# A minibinder for the macrocin-O-methyltransferase TylF

The site on this TylF, from Thermomonosporaceae, posed a problem of mixed chemistry. Its mostly helical surface placed arginines beside leucines and aromatic rings, with acidic groups farther along. Covering such a surface risks stripping water from charged groups without offering them new partners.

Target sequence: MAKTTRDRLTYLRRRALARWLYRRPLSQLSPERLYLWSQALIETADVPGAVVEIGCASGGTSAHCDQLLRNIGVRKRYVAIDTFNGFVPEQFDHDAERGTPEAVRHGFAASSHGLVRQILRQLGAPDVELIRADIVTMAPEALPPEISAVLVDVDLSQPVHAALRKVWPLMAPGGMVLVDDCDPHTKFRARDGFQRFCADFALPEEYAYGMGVLRRDPAQVSGTHAFA

The starting binder, a 78-residue miniprotein: SDDISFEELEKQFKEALAKDPDALRELILDNVDNIEMSLQVVEKMLEDGYDGNLEAHQIAQGIRMFIAMEKRAADDSD

Here is the predicted structure of the unmutated complex.
Amino acid sequence: MAKTTRDRLTYLRRRALARWLYRRPLSQLSPERLYLWSQALIETADVPGAVVEIGCASGGTSAHCDQLLRNIGVRKRYVAIDTFNGFVPEQFDHDAERGTPEAVRHGFAASSHGLVRQILRQLGAPDVELIRADIVTMAPEALPPEISAVLVDVDLSQPVHAALRKVWPLMAPGGMVLVDDCDPHTKFRARDGFQRFCADFALPEEYAYGMGVLRRDPAQVSGTHAFA
Amino acid sequence: SDDISFEELEKQFKEALAKDPDALRELILDNVDNIEMSLQVVEKMLEDGYDGNLEAHQIAQGIRMFIAMEKRAADDSD
Repeated sequence: MAKTTRDRLTYLRRRALARWLYRRPLSQLSPERLYLWSQALIETADVPGAVVEIGCASGGTSAHCDQLLRNIGVRKRYVAIDTFNGFVPEQFDHDAERGTPEAVRHGFAASSHGLVRQILRQLGAPDVELIRADIVTMAPEALPPEISAVLVDVDLSQPVHAALRKVWPLMAPGGMVLVDDCDPHTKFRARDGFQRFCADFALPEEYAYGMGVLRRDPAQVSGTHAFA
Repeated sequence: SDDISFEELEKQFKEALAKDPDALRELILDNVDNIEMSLQVVEKMLEDGYDGNLEAHQIAQGIRMFIAMEKRAADDSD
């Protein structure tokens, strides 16, 4: 019996859906955290400004989420910032004195800018911008001047705090920030950096799936002075 | 068909996920004509903390990508 045009369309839709349901991202974020970051990008699709990932490891999350933005028709800069040389020794020492195990000091030492660029090309994300920098010492002017969404994934308390202090003034209204490793009983002290930032700026501590969450209030009609 | 209720689909999705996340994937595939309701059901399950390990998050993202790709293809008819 000949199949109807509708039956053929249903079959093709089923095949396309299957490819997405069985796909496994190469991201080093856990599935629920990759979901949350992906959801943030979708929810901020209409917010102006670049997407910034601070701490990108092998680039798997960057490639996945850059493709997500392209697939939903969103044209934004995707900027990934990393030392590409593991943890900065002084920043690790700070957290090691506060309980972070020495065993994790070299966990990202094999990263390199050239390797991550090649991985991004191979994963179909050649337009992801890579910036080699320590976010603690990076000049704020090297960041995109307007930012719609940020993932902070640098594990250590000092670079988390520095990242937040540098990106927050650049967030467009309606933008979102997620901070990885904010579980209260983790070996990394990213939560300390997030809590310090929230205290400094009188912001509520909000968490989802072990990530710190910040939301910039939506745009308002302005007619007043813009002082801190 | 198109007359399955949200509540009945939710019951089926919870039973499938508890058994095997791949059983949920197949059930979603079998209901591709109701894909937006299937996403709403999975999102409610995640909100309620019924995540079946970590797989329900990946499943929800897969459905979102499929819907986004279909919308993109329709809009590309310029």

All structures and effects on binding described here were computed, and none was tested by experiment. The starting binder had no reliable modelled position on the target. Each design was made from the best one so far, called the current lead, and compared with it. Replacements always refer to binder residues.

## Helix 4 and the region around the loop

Against the target, Asp33→Asn/Arg64→Tyr made for a better predicted binder than the start, and became the current lead. With no reliable earlier pose, there were no old contacts to compare. Asn33, in the loop after helix 2, hydrogen-bonded to target Thr10 and Arg13, while Tyr64 in helix 4 lay against target Tyr35, Gln39 and Ile42. A ring plausibly suited that uncharged patch better than arginine, although either replacement could have driven the gain.

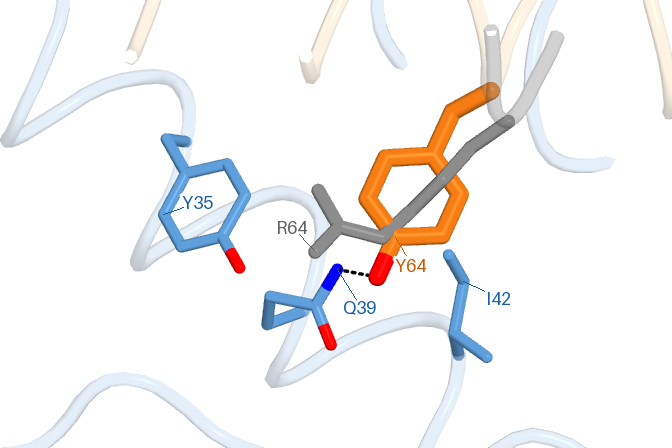
Arg64→Tyr beside target Tyr35, Gln39 and Ile42, with the old side chain gray, the new one orange and target residues blue. The close-ups each come from a single predicted structure, whose polar contacts are dashed; the text counts only contacts that most of the models share.

Asp30→Tyr/Met65→Tyr strongly disfavored predicted binding, and the model no longer placed the binder reliably. Asp30 in helix 2 had formed a salt bridge with target Arg14, and Met65 in helix 4 had rested on target Trp20 and Leu68. Tyrosine could supply neither the charge of the former nor the flexibility of the latter, and either loss may have mattered.

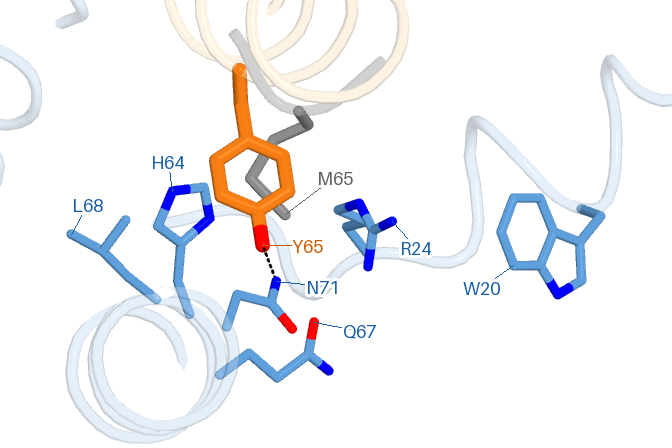
Met65→Tyr near target Trp20, His64 and Leu68.

Modelled binding by the Val32→Ala/Phe66→Leu design fell far behind that of the current lead, with no dependable pose. Val32 in the loop had covered target Arg13, Arg14 and Leu17, its backbone hydrogen-bonding to Arg13. Phe66 in helix 4 had covered target Arg13, Ala16 and Leu17. Shrinking both probably left too little nonpolar surface over this shared patch.

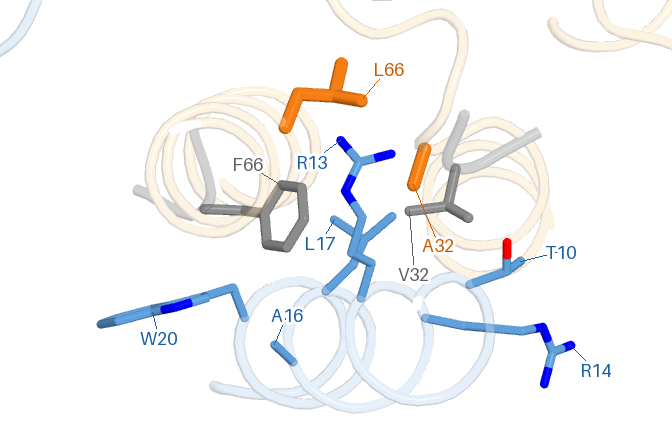
Val32→Ala/Phe66→Leu laid onto the earlier pose, near target Arg13, Ala16 and Leu17.

## Around target Arg13, Arg14 and Leu17

Leu29→Ile/Asn33→Lys made for a much worse predicted binder, whose position was uncertain. Leu29 in helix 2 had nestled among target Arg14, Leu17, Ala18 and Leu21, where isoleucine's branch close to the backbone might fit poorly. Lysine would also have brought a positive charge to where Asn33 had hydrogen-bonded with target Thr10 and Arg13.

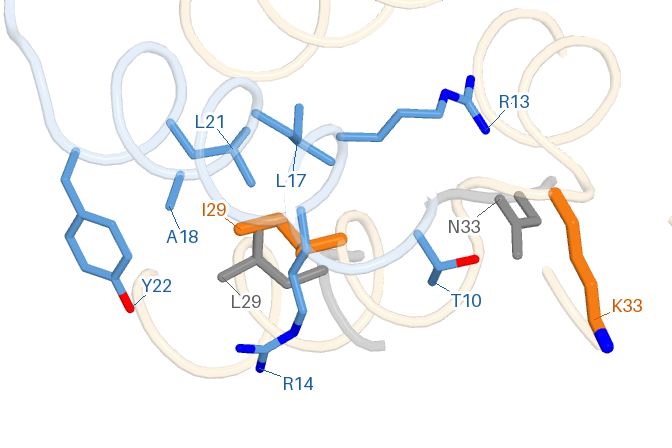
Leu29→Ile/Asn33→Lys laid onto the earlier pose, near target Thr10, Arg13, Leu17 and Leu21.

Asp22→Arg/Leu29→Ala weighed heavily against binding in the prediction, and no clear pose emerged. Asp22 in helix 2 had only grazed target Tyr22, whereas alanine removed most of the side chain that Leu29 had set against the target helix. Lost packing seemed the likelier cause, though added positive charge near an arginine-rich surface could have contributed.

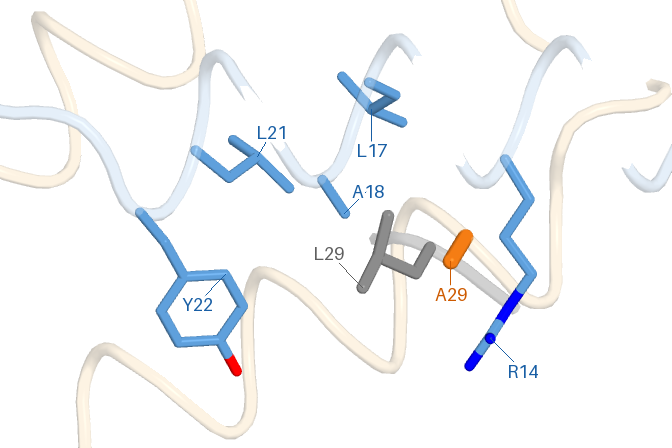
Leu29→Ala laid onto the earlier pose, near target Arg14, Leu17, Ala18 and Leu21.

Computed binding by Val32→Glu/Gly62→Ile trailed the current lead by a wide margin, without a settled pose. Glutamate might have paired with the target arginines beside Val32, but it also put a charge next to target Leu17. Gly62 in helix 4 had just brushed target Trp20 and may have had no room for isoleucine.

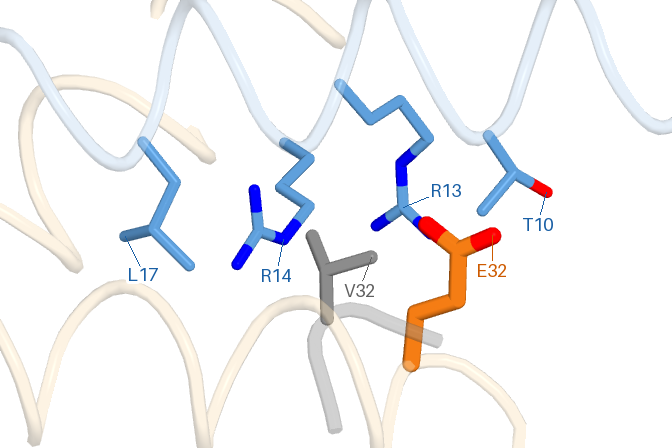
Val32→Glu laid onto the earlier pose, near target Arg13, Arg14 and Leu17.

Asn33→Met/Glu70→Asp made for a far better predicted binder and became the current lead, in a shifted pose. Met33 gave up the hydrogen bonds to target Thr10 and Arg13, instead lying against target Asp7, Thr10 and Tyr11 and bonding through its backbone to Arg14. In helix 4, Glu70 had formed a salt bridge with target Arg13; the shorter Asp70 paired with both Arg13 and Arg14 and touched Leu17.

Binder Val32 gained contact with target Tyr11, while binder Leu29 left target Arg14 and Leu17 and made a backbone hydrogen bond to Arg15. Closer charge pairing may have helped, but so much moved that neither replacement could take the credit.

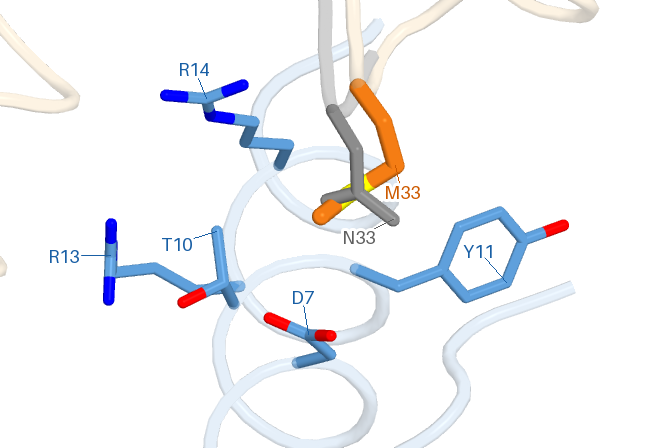
Asn33→Met near target Asp7, Thr10, Tyr11, Arg13 and Arg14.

Met33→Asn/Met65→Ile favored predicted binding further, and this design took over as the current lead, keeping Tyr64 and Asp70. The pose shifted again: Asn33 recovered its hydrogen bonds to target Thr10 and Arg13, binder Leu29 returned to target Arg14 and Leu17, and binder Arg25 regained a lost contact with target Leu21. Ile65 kept methionine's contacts with target Trp20 and Leu68 but not with His64, perhaps fitting that nonpolar spot more compactly. Met33 was thus dispensable: Asp70 and Ile65 together accounted for the advance over the earlier Asn33 lead.

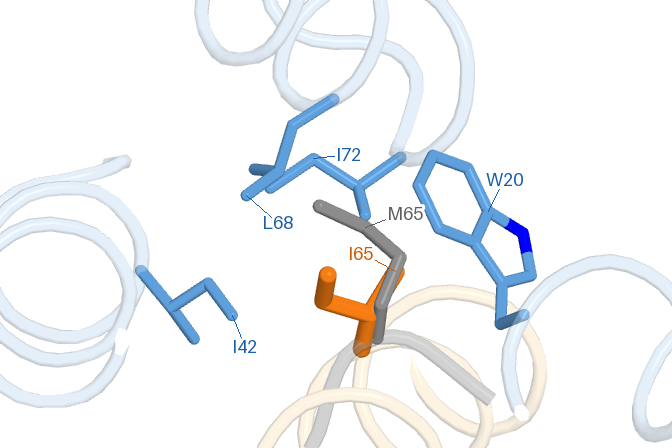
Met65→Ile near target Trp20 and Leu68, with the old binder laid onto the new pose.

Predicted binding by Val32→Ala/Ala56→Leu resembled that of the current lead, which was retained. Position 56 in helix 4 made no lasting target contact with either side chain. Ala32 only skimmed target Arg13 and Leu17, and the hydrogen bonds from binder Asn33 and from binder His57 to target Tyr209 disappeared. The contacts did not explain why this cost so little. The tolerance of Ala32 hinted that Phe66→Leu had been the more damaging half of the earlier pair, although the background had since changed.

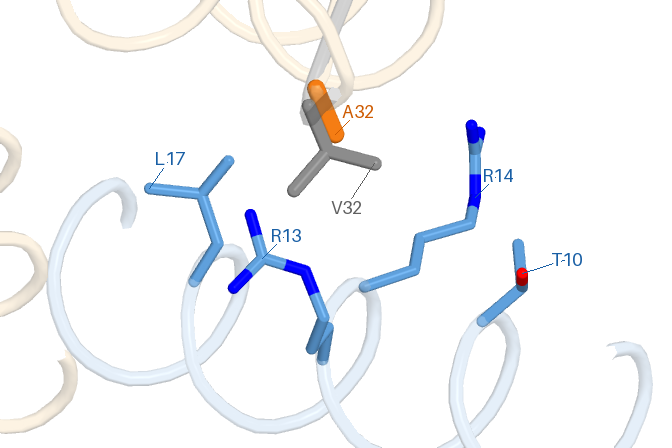
Val32→Ala near target Arg13, Arg14 and Leu17.

## Along helices 2 and 4

Ile28→Phe/Gln61→Phe made for a much poorer predicted binder that could not be placed with confidence. Ile28 in helix 2 had touched target Leu21. Gln61 in helix 4 had fitted against target Leu34, Tyr35 and Ser38, hydrogen-bonding to Ser38 and His64. A rigid ring may have been too bulky at either position.

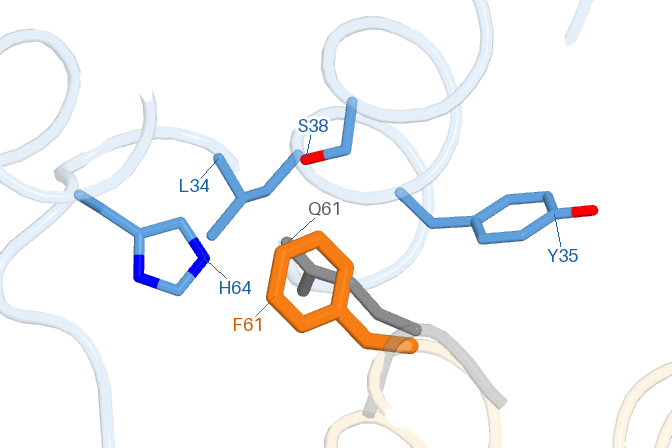
Gln61→Phe near target Leu34, Tyr35, Ser38 and His64.

Leu54→Phe/Gln61→Met had a roughly neutral influence on modelled binding and was not carried forward. Phe54 in helix 4 sat on target Pro31 as leucine had. Met61 lost glutamine's hydrogen bonds but lay against the same target residues, and the backbone of binder Val32 gained a hydrogen bond to target Arg13. A slender, flexible shape therefore appeared more important than polarity at position 61.

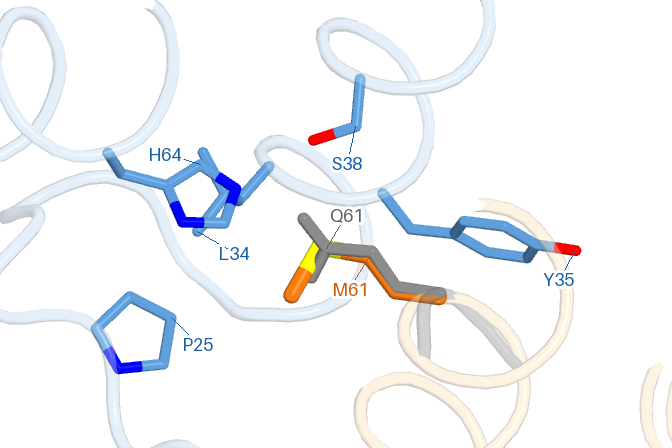
Gln61→Met near target Leu34, Tyr35, Ser38 and His64.

Computed binding by Phe66→Pro/Arg72→Gln lagged far behind the current lead, with no trustworthy pose. Proline removed the ring covering target Arg13, Ala16 and Leu17 and probably distorted helix 4. Farther along that helix, Arg72 had formed a salt bridge with target Asp46, rested on target Ile72 and hydrogen-bonded to its backbone. The shorter, neutral glutamine could not reproduce the charge pair.

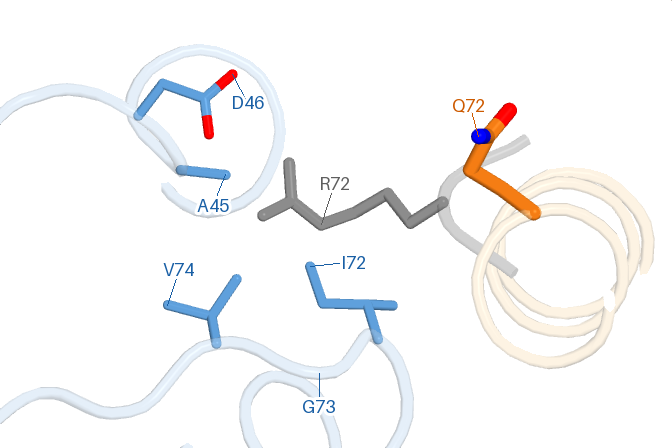
Arg72→Gln laid onto the earlier pose, near target Asp46 and Ile72.

Arg25→Tyr/Phe66→Ala made for a far weaker predicted binder, again lacking a defined pose. Arg25 in helix 2 had lain along target Leu21 and Tyr22 and hydrogen-bonded to the Leu21 backbone. Tyrosine removed a possible repulsion from target Arg24, but any benefit was apparently outweighed. Alanine at position 66 would have uncovered target Leu17, consistent with the other losses of that ring.

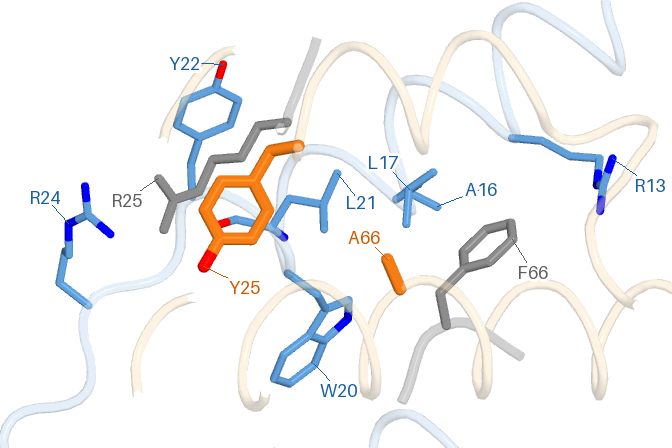
Arg25→Tyr/Phe66→Ala laid onto the earlier pose, near target Arg13, Leu17, Leu21 and Arg24.

## Around target Tyr35 and Ile72

Ile28→Trp/Tyr64→His sharply disfavored predicted binding and left the pose unresolved. Tryptophan, like phenylalanine before it, may have crowded the place where Ile28 met target Leu21. In the current lead, Tyr64 both covered target Tyr35, Gln39 and Ile42 and hydrogen-bonded to target Glu43. The smaller histidine would probably have covered less and fallen short of that carboxylate.

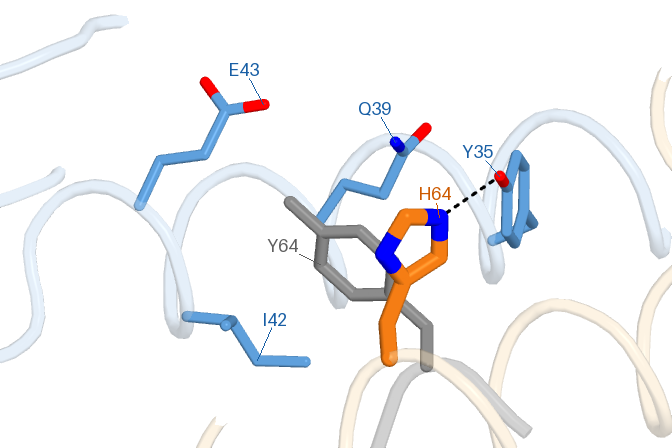
Tyr64→His near target Tyr35, Gln39, Ile42 and Glu43.

Modelled binding by Leu46→Tyr/His57→Phe fell well below that of the current lead, although a pose was retained. His57 in helix 4 had contacted target Pro31, Glu32 and Tyr209, hydrogen-bonding to the last; Phe57 lay against target Glu32 and Tyr35 instead. In helix 3, Leu46 had scarcely reached target Tyr35, whereas Tyr46 met target Glu32 and Tyr209. Binder Val32 lost target Leu17, and binder Asn33 lost its hydrogen bonds. The new rings may have unseated the distant loop, since similar hydrogen-bond losses had been tolerated with Val32→Ala/Ala56→Leu.

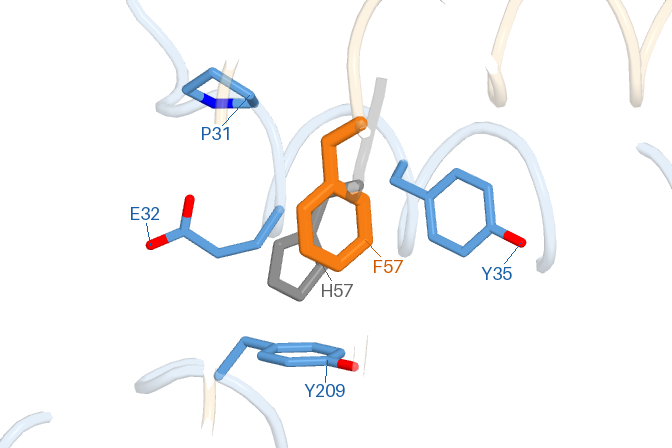
His57→Phe near target Pro31, Glu32, Tyr35 and Tyr209.

Glu43→Lys/Tyr64→Phe made for a much worse predicted binder with no reliable placement. Binder Glu43, in helix 3, had hydrogen-bonded to target Tyr35, and lysine could not accept such a bond. Phe64 kept the ring but lacked the hydroxyl needed to bond with the target's own Glu43. Either loss, or the charge reversal, could have been responsible.

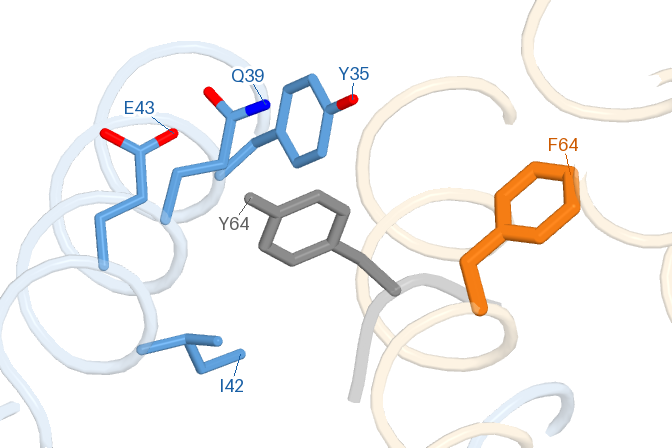
Tyr64→Phe laid onto the earlier pose, near target Tyr35, Gln39, Ile42 and Glu43.

Arg25→Met/Arg72→Tyr strongly disfavored computed binding, and no convincing pose remained. Methionine might have preserved the packing of Arg25 on target Leu21 and Tyr22, but not its hydrogen bond to the target backbone. Tyrosine could not replace the salt bridge from Arg72 to target Asp46. Both arginines seemed useful, though neither was ever replaced alone.

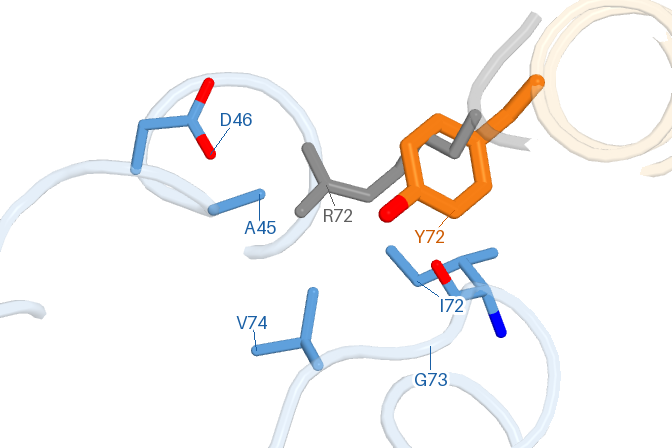
Arg72→Tyr laid onto the earlier pose, near target Asp46 and Ile72.

## The whole interface

The best design overall carried Asp33→Asn/Arg64→Tyr/Met65→Ile/Glu70→Asp. It had a confidently modelled interface and was predicted to bind far better than the start.

Final sequence: SDDISFEELEKQFKEALAKDPDALRELILDNVNNIEMSLQVVEKMLEDGYDGNLEAHQIAQGIYIFIAMDKRAADDSD

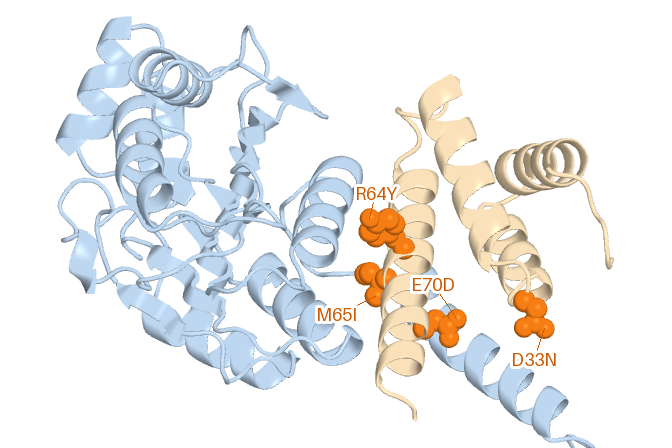
The final complex, with the target pale blue, the binder pale orange and side chains that differ from the start shown as orange spheres.

Because the replacements came in pairs, preferences at single positions remained inferences. The predictions favored a nonpolar core, with binder Leu29 and Phe66 over target Leu17, Ile28 against target Leu21, and Ile65 against target Trp20 and Leu68. Around it they favored complementary charges: binder Asp30 and Asp70 facing target Arg14 and Arg13, and binder Arg72 facing target Asp46. The favored polar contacts came from tyrosine at binder position 64, reaching target Glu43, and from binder Arg25, Asn33, Glu43 and His57. Position 61 accepted a slender glutamine or methionine, and positions 32, 54 and 56 allowed some change in size.

The predictions argued against shrinking Leu29 or Phe66, adding rings at positions 28, 61 or 65, placing lysine beside target Arg13, and removing the charges and hydrogen-bonding groups that bordered the core.